Designing a nanobody against a DUF2258 domain-containing protein

Let's begin with a leucine. It sits on a loop of our target, a DUF2258 domain-containing protein from the TACK group, and the starting nanobody gathers aromatic and small side chains around it. Nearby, a helical stretch presents a phenylalanine among positively charged residues.

Here is the target: MPVQRFSLSLTCKGAIFKAKRWFYATFYSRASDNVKELNKKAWAEFSRKIIEQVNSRGAADKPARLAIEYEVGPNQEFKPISAHVEVFEMKSIDSFKVPAPGVEPEEKAKLTAELEALIRKAKESGLSLEELLKQLRTS

And here is the starting nanobody: EVQLVESGGGLVQTGDSLRLSCAASGSISDVDESAWFRQAPGKQRELVARVDFDDDKSYADFAKVRFTISRDTAKQTVYLQMSSLRPEDTAVYYCAVDGSANPYWGQGTQVTVSS

Backbone model:
């Protein structure tokens, strides 16, 4: 029994859209006129049922992967059997930074830049860095 | 390879509007779906809006009235027009495009809504 598998989609509606493109390419564009309309009706009823089930499960907005089990009739009729809908959730399970070799942490770099600016201002004003440090220690 | 670049985020006040843009740096063939997601600190990433190749659009409940997704296929750009912004809309907004085996994701743009 044939099974068509589709790649992961951003949403369940996106997964159904991928299957729709496959359906039209396989069972509509190449079918005879009377068979293509029969196939279109079969797809519409099947996809509507998939959408209803997805909505009832609150899954419509979730990433999903779809697989369709089907048969092909003697006149190239599309005969859907089932849809397997895998629903996913994106969760952040960790978050951390890895500095490049020799790169200082951003916080330290900001503090260092601010300190250098203060030192530059002190030199321009004729102030002693040693005197400023003494004042901070006694305050 | 193809990179998605979000822009248009920033700091705004309650009631303000913003338009987010997501541009592809290269050619993406066979785009099935484009979408905006958002993630606030300590929360899971959630769908905001999606649009497929046939221009069928869907929105999360919180976005249905206030946000509009659109696309310009000639520019390979997806937009999110956000209106009547609220503090709870504060998040990093991510663009995603499904045009291959795995979706492409942007790096995100911060939207901050002050009260």
């Amino acid at each position: 029994m044939p099974v068509q598998r589709f790649s992961l989609s951003l949403t369940c509606k996106g997964a159904i859209f991928k299957a729709k493109r496959w359906f039209y390419a396989t069972f509509y564009s190449r079918a005879s006129d009377n068979v293509k309309e029969l196939n279109k009706k079969a797809w519409a009823e099947f996809s509507r049922k998939i959408i209803e089930q997805v909505n009832s499960r609150g899954a419509a907005d979730k990433p999903a992967r779809l697989a369709i089990e089907y048969e092909v009739g003697p006149n190239q009729e599309f005969k859907p059997i089932s849809a397997h809908v895998e629903v996913f959730e994106m969760k952040s399970i960790d978050s951390f930074k890895v500095p490049a070799p020799g790169v200082e942490p951003e916080e330290k770099a900001k503090l260092t830049a601010e300190l250098e600016a203060l030192i530059r201002k002190a030199k321009e004003s004729g102030l002693s860095l040693e005197e400023l440090l003494k004042q901070l220690r006694t305050s | 390879e193809v990179q998605l670049v979000e822009s248009g985020g920033g700091l705004v006040q309650t009631g303000d509007s913003l338009r987010l843009s997501c541009a592809a740096s290269g050619s993406i063939s066979d785009v099935d779906e484009s979408a905006w997601f958002r993630q606030a600190p300590g929360k899971q990433r959630e769908l905001v809006a999606r649009v497929d190749f046939d221009d069928d659009k869907s929105y999360a409940d919180f976005a249905k009235v206030r946000f509009t997704i659109s696309r310009d296929t000639a520019k390979q750009t997806v937009y999110l027009q956000m209106s009547s912004l609220r503090p709870e809309d504060t998040a990093v907004y991510y663009c995603a495009v499904d045009g291959s085996a795995n979706p492409y994701w942007g790096q995100g743009t911060q939207v901050t809504v002050s009260s």

That leucine is Leu10, and the phenylalanine is Phe17. Numbering runs sequentially along each chain, with no antibody scheme. All structures and outcomes here are computed, so experiments might tell a different story about binding. Each design makes changes to the current lead, initially the starting nanobody.

Design 1. We make R50L and F53H in CDR2, where Arg50 rests against target Thr11 and Lys13, and Phe53 against target Phe17. The modelled interface deteriorates sharply. No reliable binding arrangement emerges, so there are no contacts to explain why.

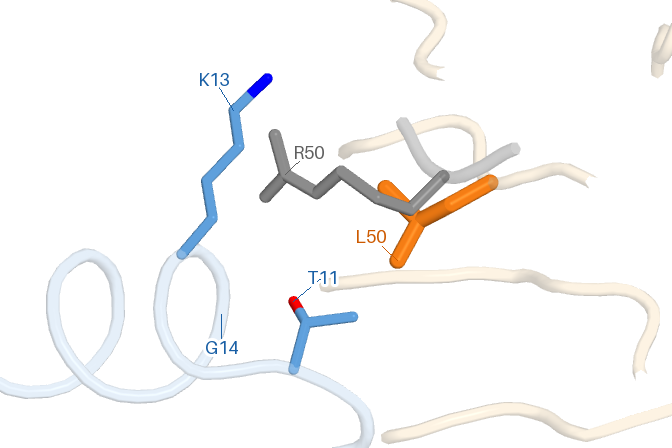
R50L beside target Thr11, Lys13 and Gly14, with the old side chain gray, the new one orange and target residues blue. In every panel, a dashed line is a polar contact in that particular model; the discussion ignores those that don't recur across predictions.

Design 2. In CDR1, we try D32Y and E33Q. Asp32 touches target Phe17 and Lys18 and salt-bridges Arg21; Glu33 touches target Leu10 and hydrogen-bonds to Thr11 and the Gly14 backbone. The modelled interface deteriorates. Tyr32 loses Arg21, Gln33 keeps only the Thr11 bond, and binder Asp98 trades its Lys18 salt bridge for loop contacts. Removing negative charge beside a positive helix may be costly.

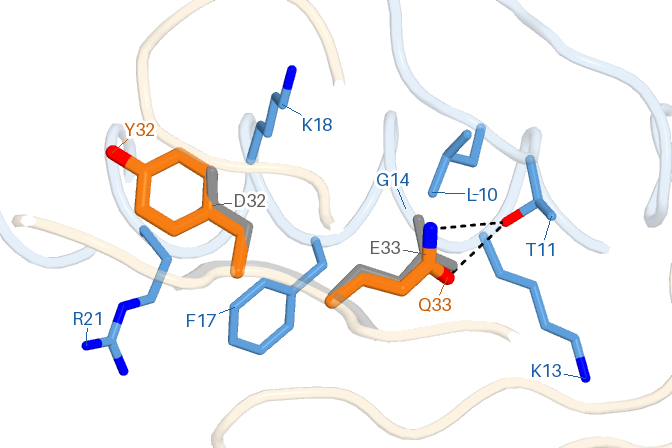
E33Q and D32Y with target Thr11, Gly14, Phe17, Lys18 and Arg21.

Design 3. R50Y replaces the arginine beside target Thr11 and Lys13, while D98S replaces a CDR3 aspartate that touches target Leu10 and pairs with Lys18. We see a large deterioration, with no dependable placement of the binder. Either ring bulk or lost charge could be responsible.

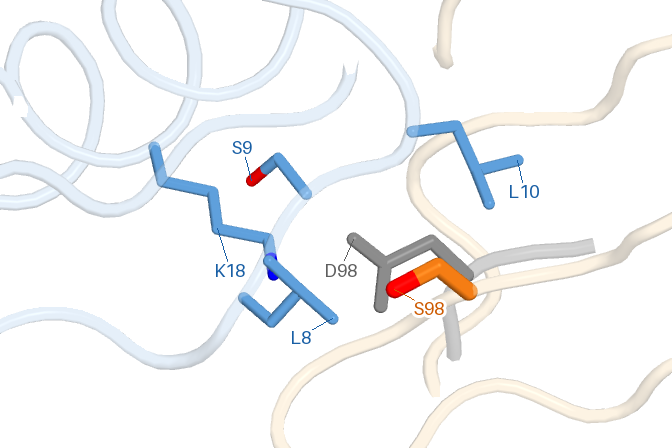
D98S near target Leu10 and Lys18.

Design 4. D32L and E33I put hydrocarbon where the binder's acids meet target Arg21 and Thr11. The modelled interface deteriorates severely, and the docking becomes uncertain. Neither new side chain can form hydrogen bonds, which plausibly matters here.

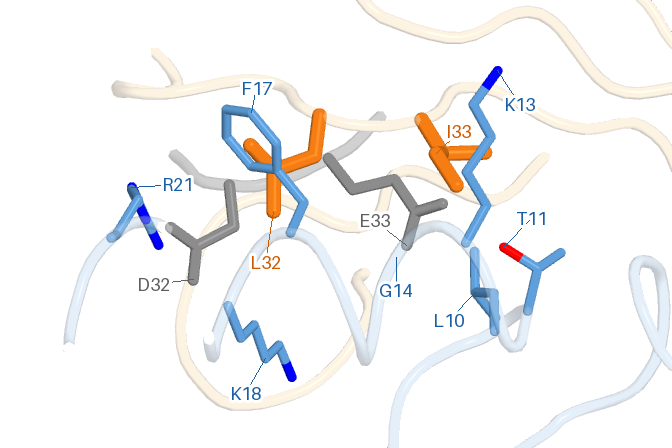
E33I and D32L facing target Thr11, Phe17 and Arg21.

Design 5. D30A trims a CDR1 aspartate that grazes target Arg21, and E33H replaces the glutamate bonded to target Thr11 and Gly14. Deterioration is again large, leaving no trustworthy complex. Perhaps histidine cannot reproduce glutamate's bonds, though its effect isn't isolated.

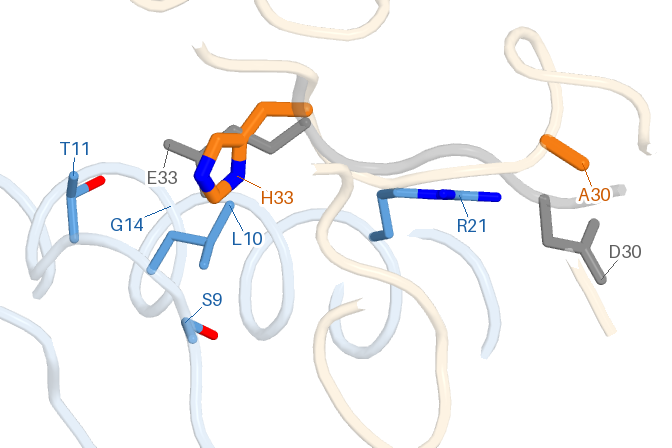
E33H and D30A with target Thr11, Gly14 and Arg21.

Design 6. D32N neutralizes the partner of target Arg21, and E33D shortens the acid reaching target Thr11 and Gly14. The modelled interface deteriorates steeply, without a settled arrangement. Both changes are conservative, suggesting that charge at 32, reach at 33, or both matter.

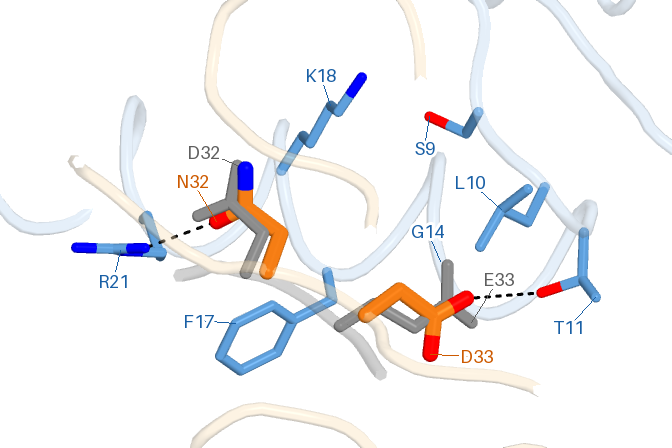
E33D and D32N alongside target Thr11, Gly14 and Arg21.

Design 7. Now D32T accompanies R50Y, replacing the aspartate paired with target Arg21 and the arginine lying against target Thr11 and Lys13. The modelled interface deteriorates greatly, and contacts cannot be assigned. Tyr50 is a recurring suspect, but is never tested alone.

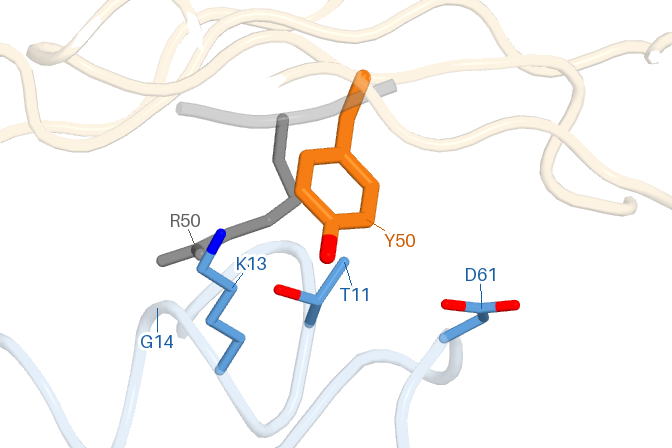
R50Y near target Thr11, Lys13 and Asp61.

Design 8. Consider D54F with S100T. In CDR2, Asp54 touches target Phe17 and salt-bridges Lys20; in CDR3, Ser100 has no consistent partner. A large deterioration follows, with the binder's position unresolved. Losing the salt bridge is a reasonable guess at the cause.

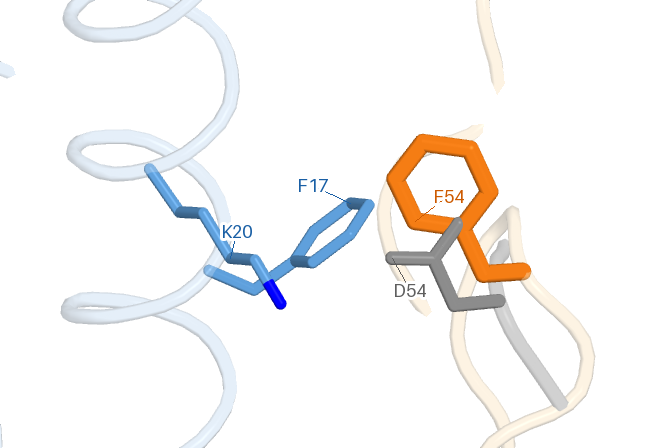
D54F beside target Phe17 and Lys20.

Design 9. S58H alone changes the CDR2 serine that hydrogen-bonds to target Lys13. The modelled interface deteriorates sharply. There is no convincing complex to inspect, but a ring may not fit where the small hydroxyl does.

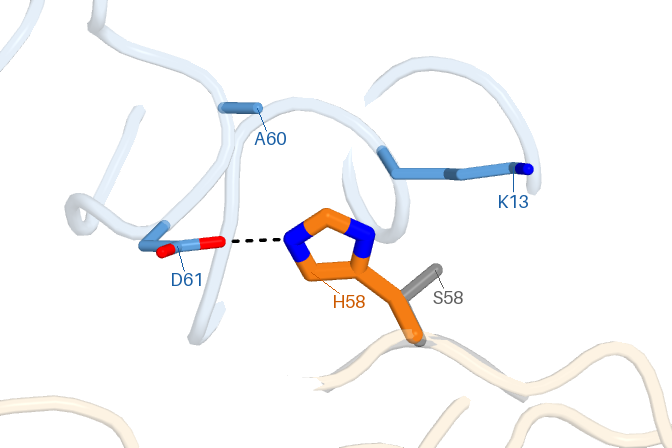
S58H with target Lys13, Ala60 and Asp61.

Design 10. R50E reverses a charge beside target Thr11 and Lys13, and D52L replaces a CDR2 aspartate touching target Phe17. Here the modelled interface deteriorates. Glu50 hydrogen-bonds to Thr11, and Leu52 meets Lys13 and Phe17. However, binder Glu33 swaps its backbone partner from Gly14 to Leu10, and Asp54 loses its bridge to Lys20. Those disruptions may outweigh the local gains.

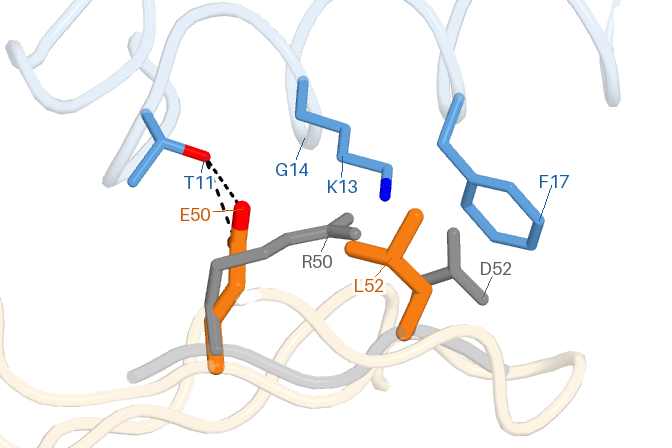
R50E and D52L facing target Thr11, Lys13 and Phe17.

Design 11. D52E lengthens that same acid against target Phe17 by a carbon. The result is a deterioration. Glu52 still touches Phe17 and binder Arg50 gains a bond to Thr11, but Glu33, Asp54 and Ser58 lose their links to target Gly14, Lys20 and Lys13, respectively. Extra length seems to disturb the surrounding polar network.

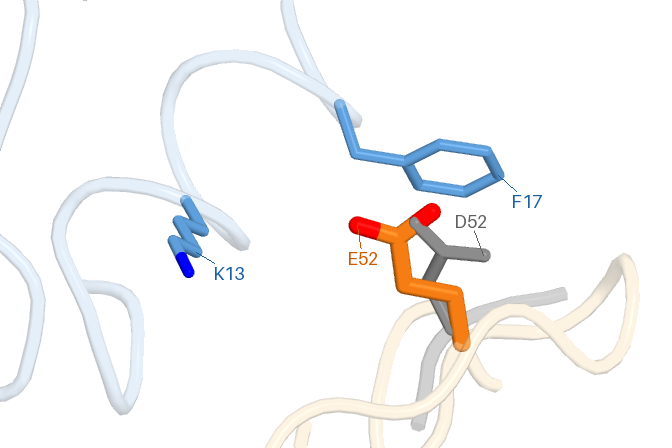
D52E near target Lys13 and Phe17.

Design 12. A96I enlarges the CDR3 alanine lying against target Leu10. The modelled interface deteriorates severely, with no reliable docking. Isoleucine probably occupies the room that Leu10 needs.

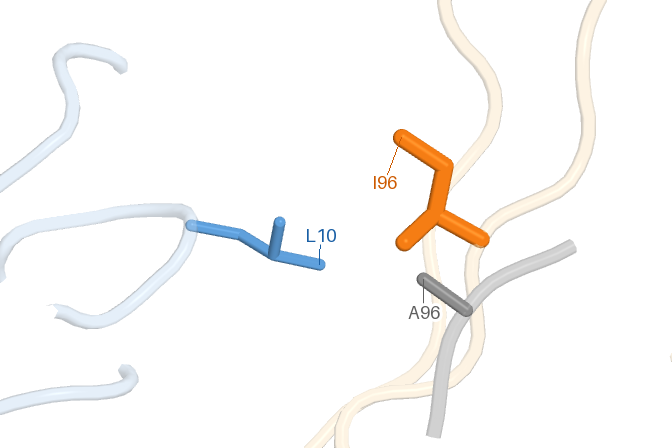
A96I beside target Leu10.

Design 13. P103L replaces a CDR3 proline that also touches target Leu10. The modelled interface improves, and this becomes the current lead. Leu103 keeps Leu10 and reaches target Leu8, so the longer hydrophobic side chain likely helps by covering more of the loop.

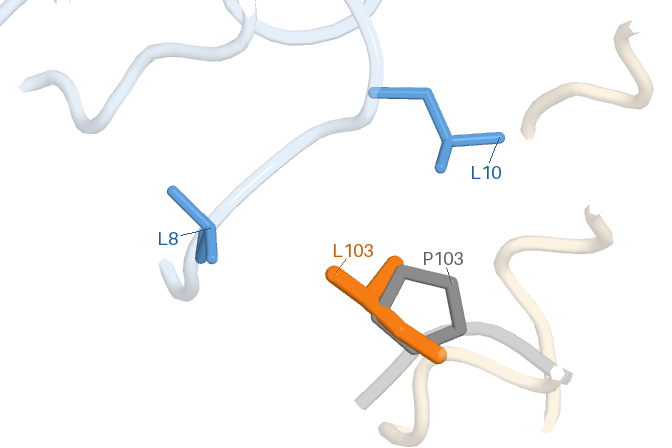
P103L with target Leu8 and Leu10.

Design 14. We add D30L and D32Y. Asp30 only brushes target Arg21, while Asp32 salt-bridges it and touches Phe17 and Lys18. The modelled interface improves, and both changes carry forward. Leu30 has no lasting contact, but Tyr32 lies against Phe17, Lys18 and Arg21, and binder Val31 bonds to Arg21 through its backbone. Binder Arg45 and Asp98 slip away from Met90 and Leu10, respectively. Aromatic packing may substitute for the salt bridge. This casts suspicion on E33Q in design 2, although positions 30 and 103 also differ.

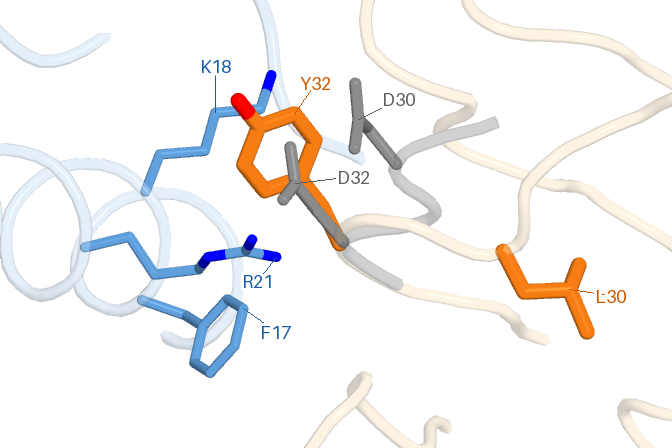
D32Y and D30L alongside target Phe17, Lys18 and Arg21.

Design 15. F53G removes the ring touching target Phe17, and S100N replaces a serine now skimming target Ser7. Together they improve the modelled interface and join the current lead. Gly53 hardly meets Phe17, while Asn100 makes backbone hydrogen bonds with Ser7 and Lys18. Binder Val31 trades its Arg21 bond for packing, and Arg50 leaves Thr11. The new bonds or glycine's flexibility could explain the gain; we can't separate them.

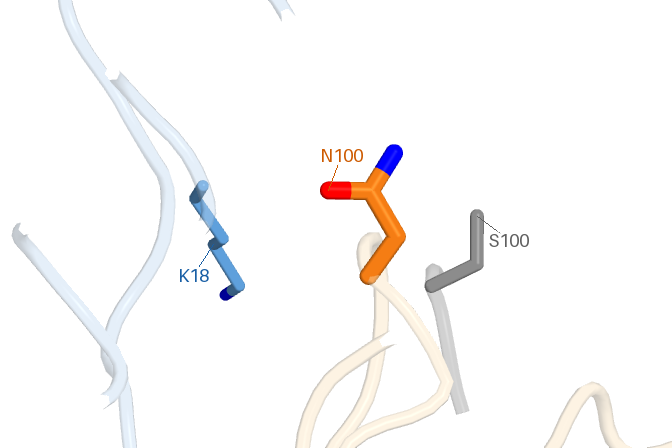
S100N near target Lys18.

Design 16. V31L enlarges the CDR1 valine against target Arg21, and D98I removes the acid paired with target Lys18. The modelled interface deteriorates greatly. Leu31 only grazes Phe17 and Arg21. Ile98 settles against Leu8, Ser9 and Leu10, while binder Leu103 loses Leu8 and Ser9, and Trp105 loses Leu10. Despite new polar contacts elsewhere, the design appears to give up the Lys18 bridge only to displace existing packing.

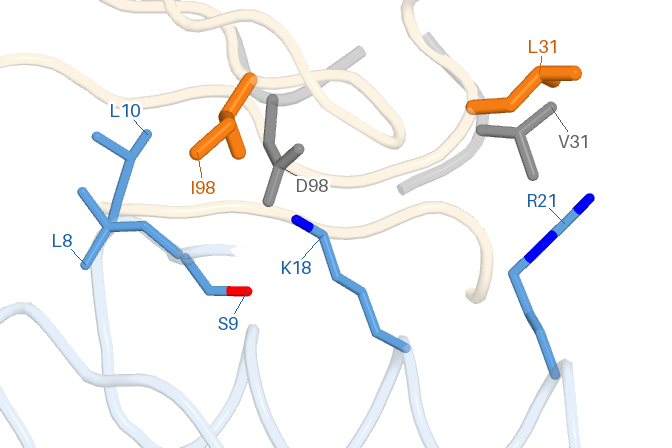
D98I and V31L with target Leu8, Leu10, Lys18 and Arg21.

Design 17. L103N puts an amide where leucine covers target Leu8, Ser9 and Leu10. The modelled interface holds about steady, and the current lead keeps leucine. Asn103 touches Leu10 and hydrogen-bonds to the Leu8 backbone, which may offset the lost packing.

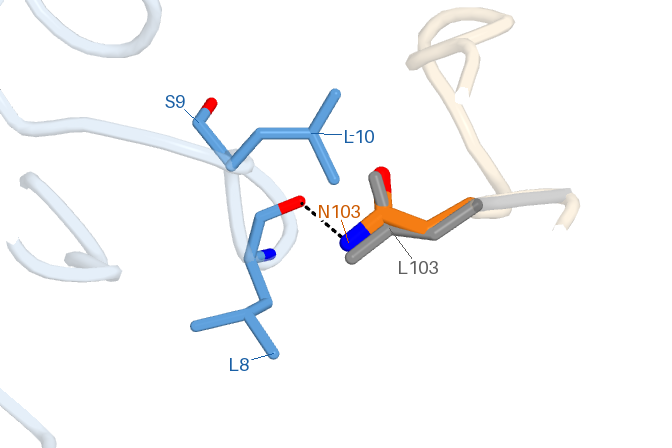
L103N beside target Leu8, Ser9 and Leu10.

The best overall is design 15, carrying D30L, D32Y, F53G, S100N and P103L. Its modelled interface is confidently predicted and greatly improved over the start.

Here is its sequence: EVQLVESGGGLVQTGDSLRLSCAASGSISLVYESAWFRQAPGKQRELVARVDGDDDKSYADFAKVRFTISRDTAKQTVYLQMSSLRPEDTAVYYCAVDGNANLYWGQGTQVTVSS

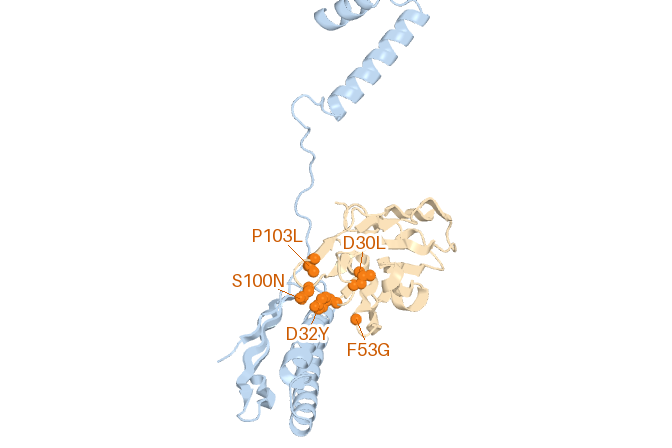
The whole final complex, with the target pale blue, the binder pale orange and side chains that differ from the start as orange spheres.

So what does this target want? Around its Leu10, the predictions favor a hydrophobic cradle: framework Phe37 and Trp105, which also meet target Met90, a small Ala96, and leucine or asparagine at 103.

Along the helix, they favor keeping the binder's polar partners: Glu33 for Thr11 and Gly14, Asp54 for Lys20, Asp98 for Lys18, and Ser58 for Lys13, with Arg50 and the short Asp52 alongside. They also favor Tyr32 together with Leu30, and Asn100 together with Gly53, though paired changes leave individual credit uncertain.

The predictions argue most directly against extra bulk at 58 and 96 and a longer acid at 52. More tentatively, they discourage replacing Arg50 or giving up the acids at 33, 54 and 98.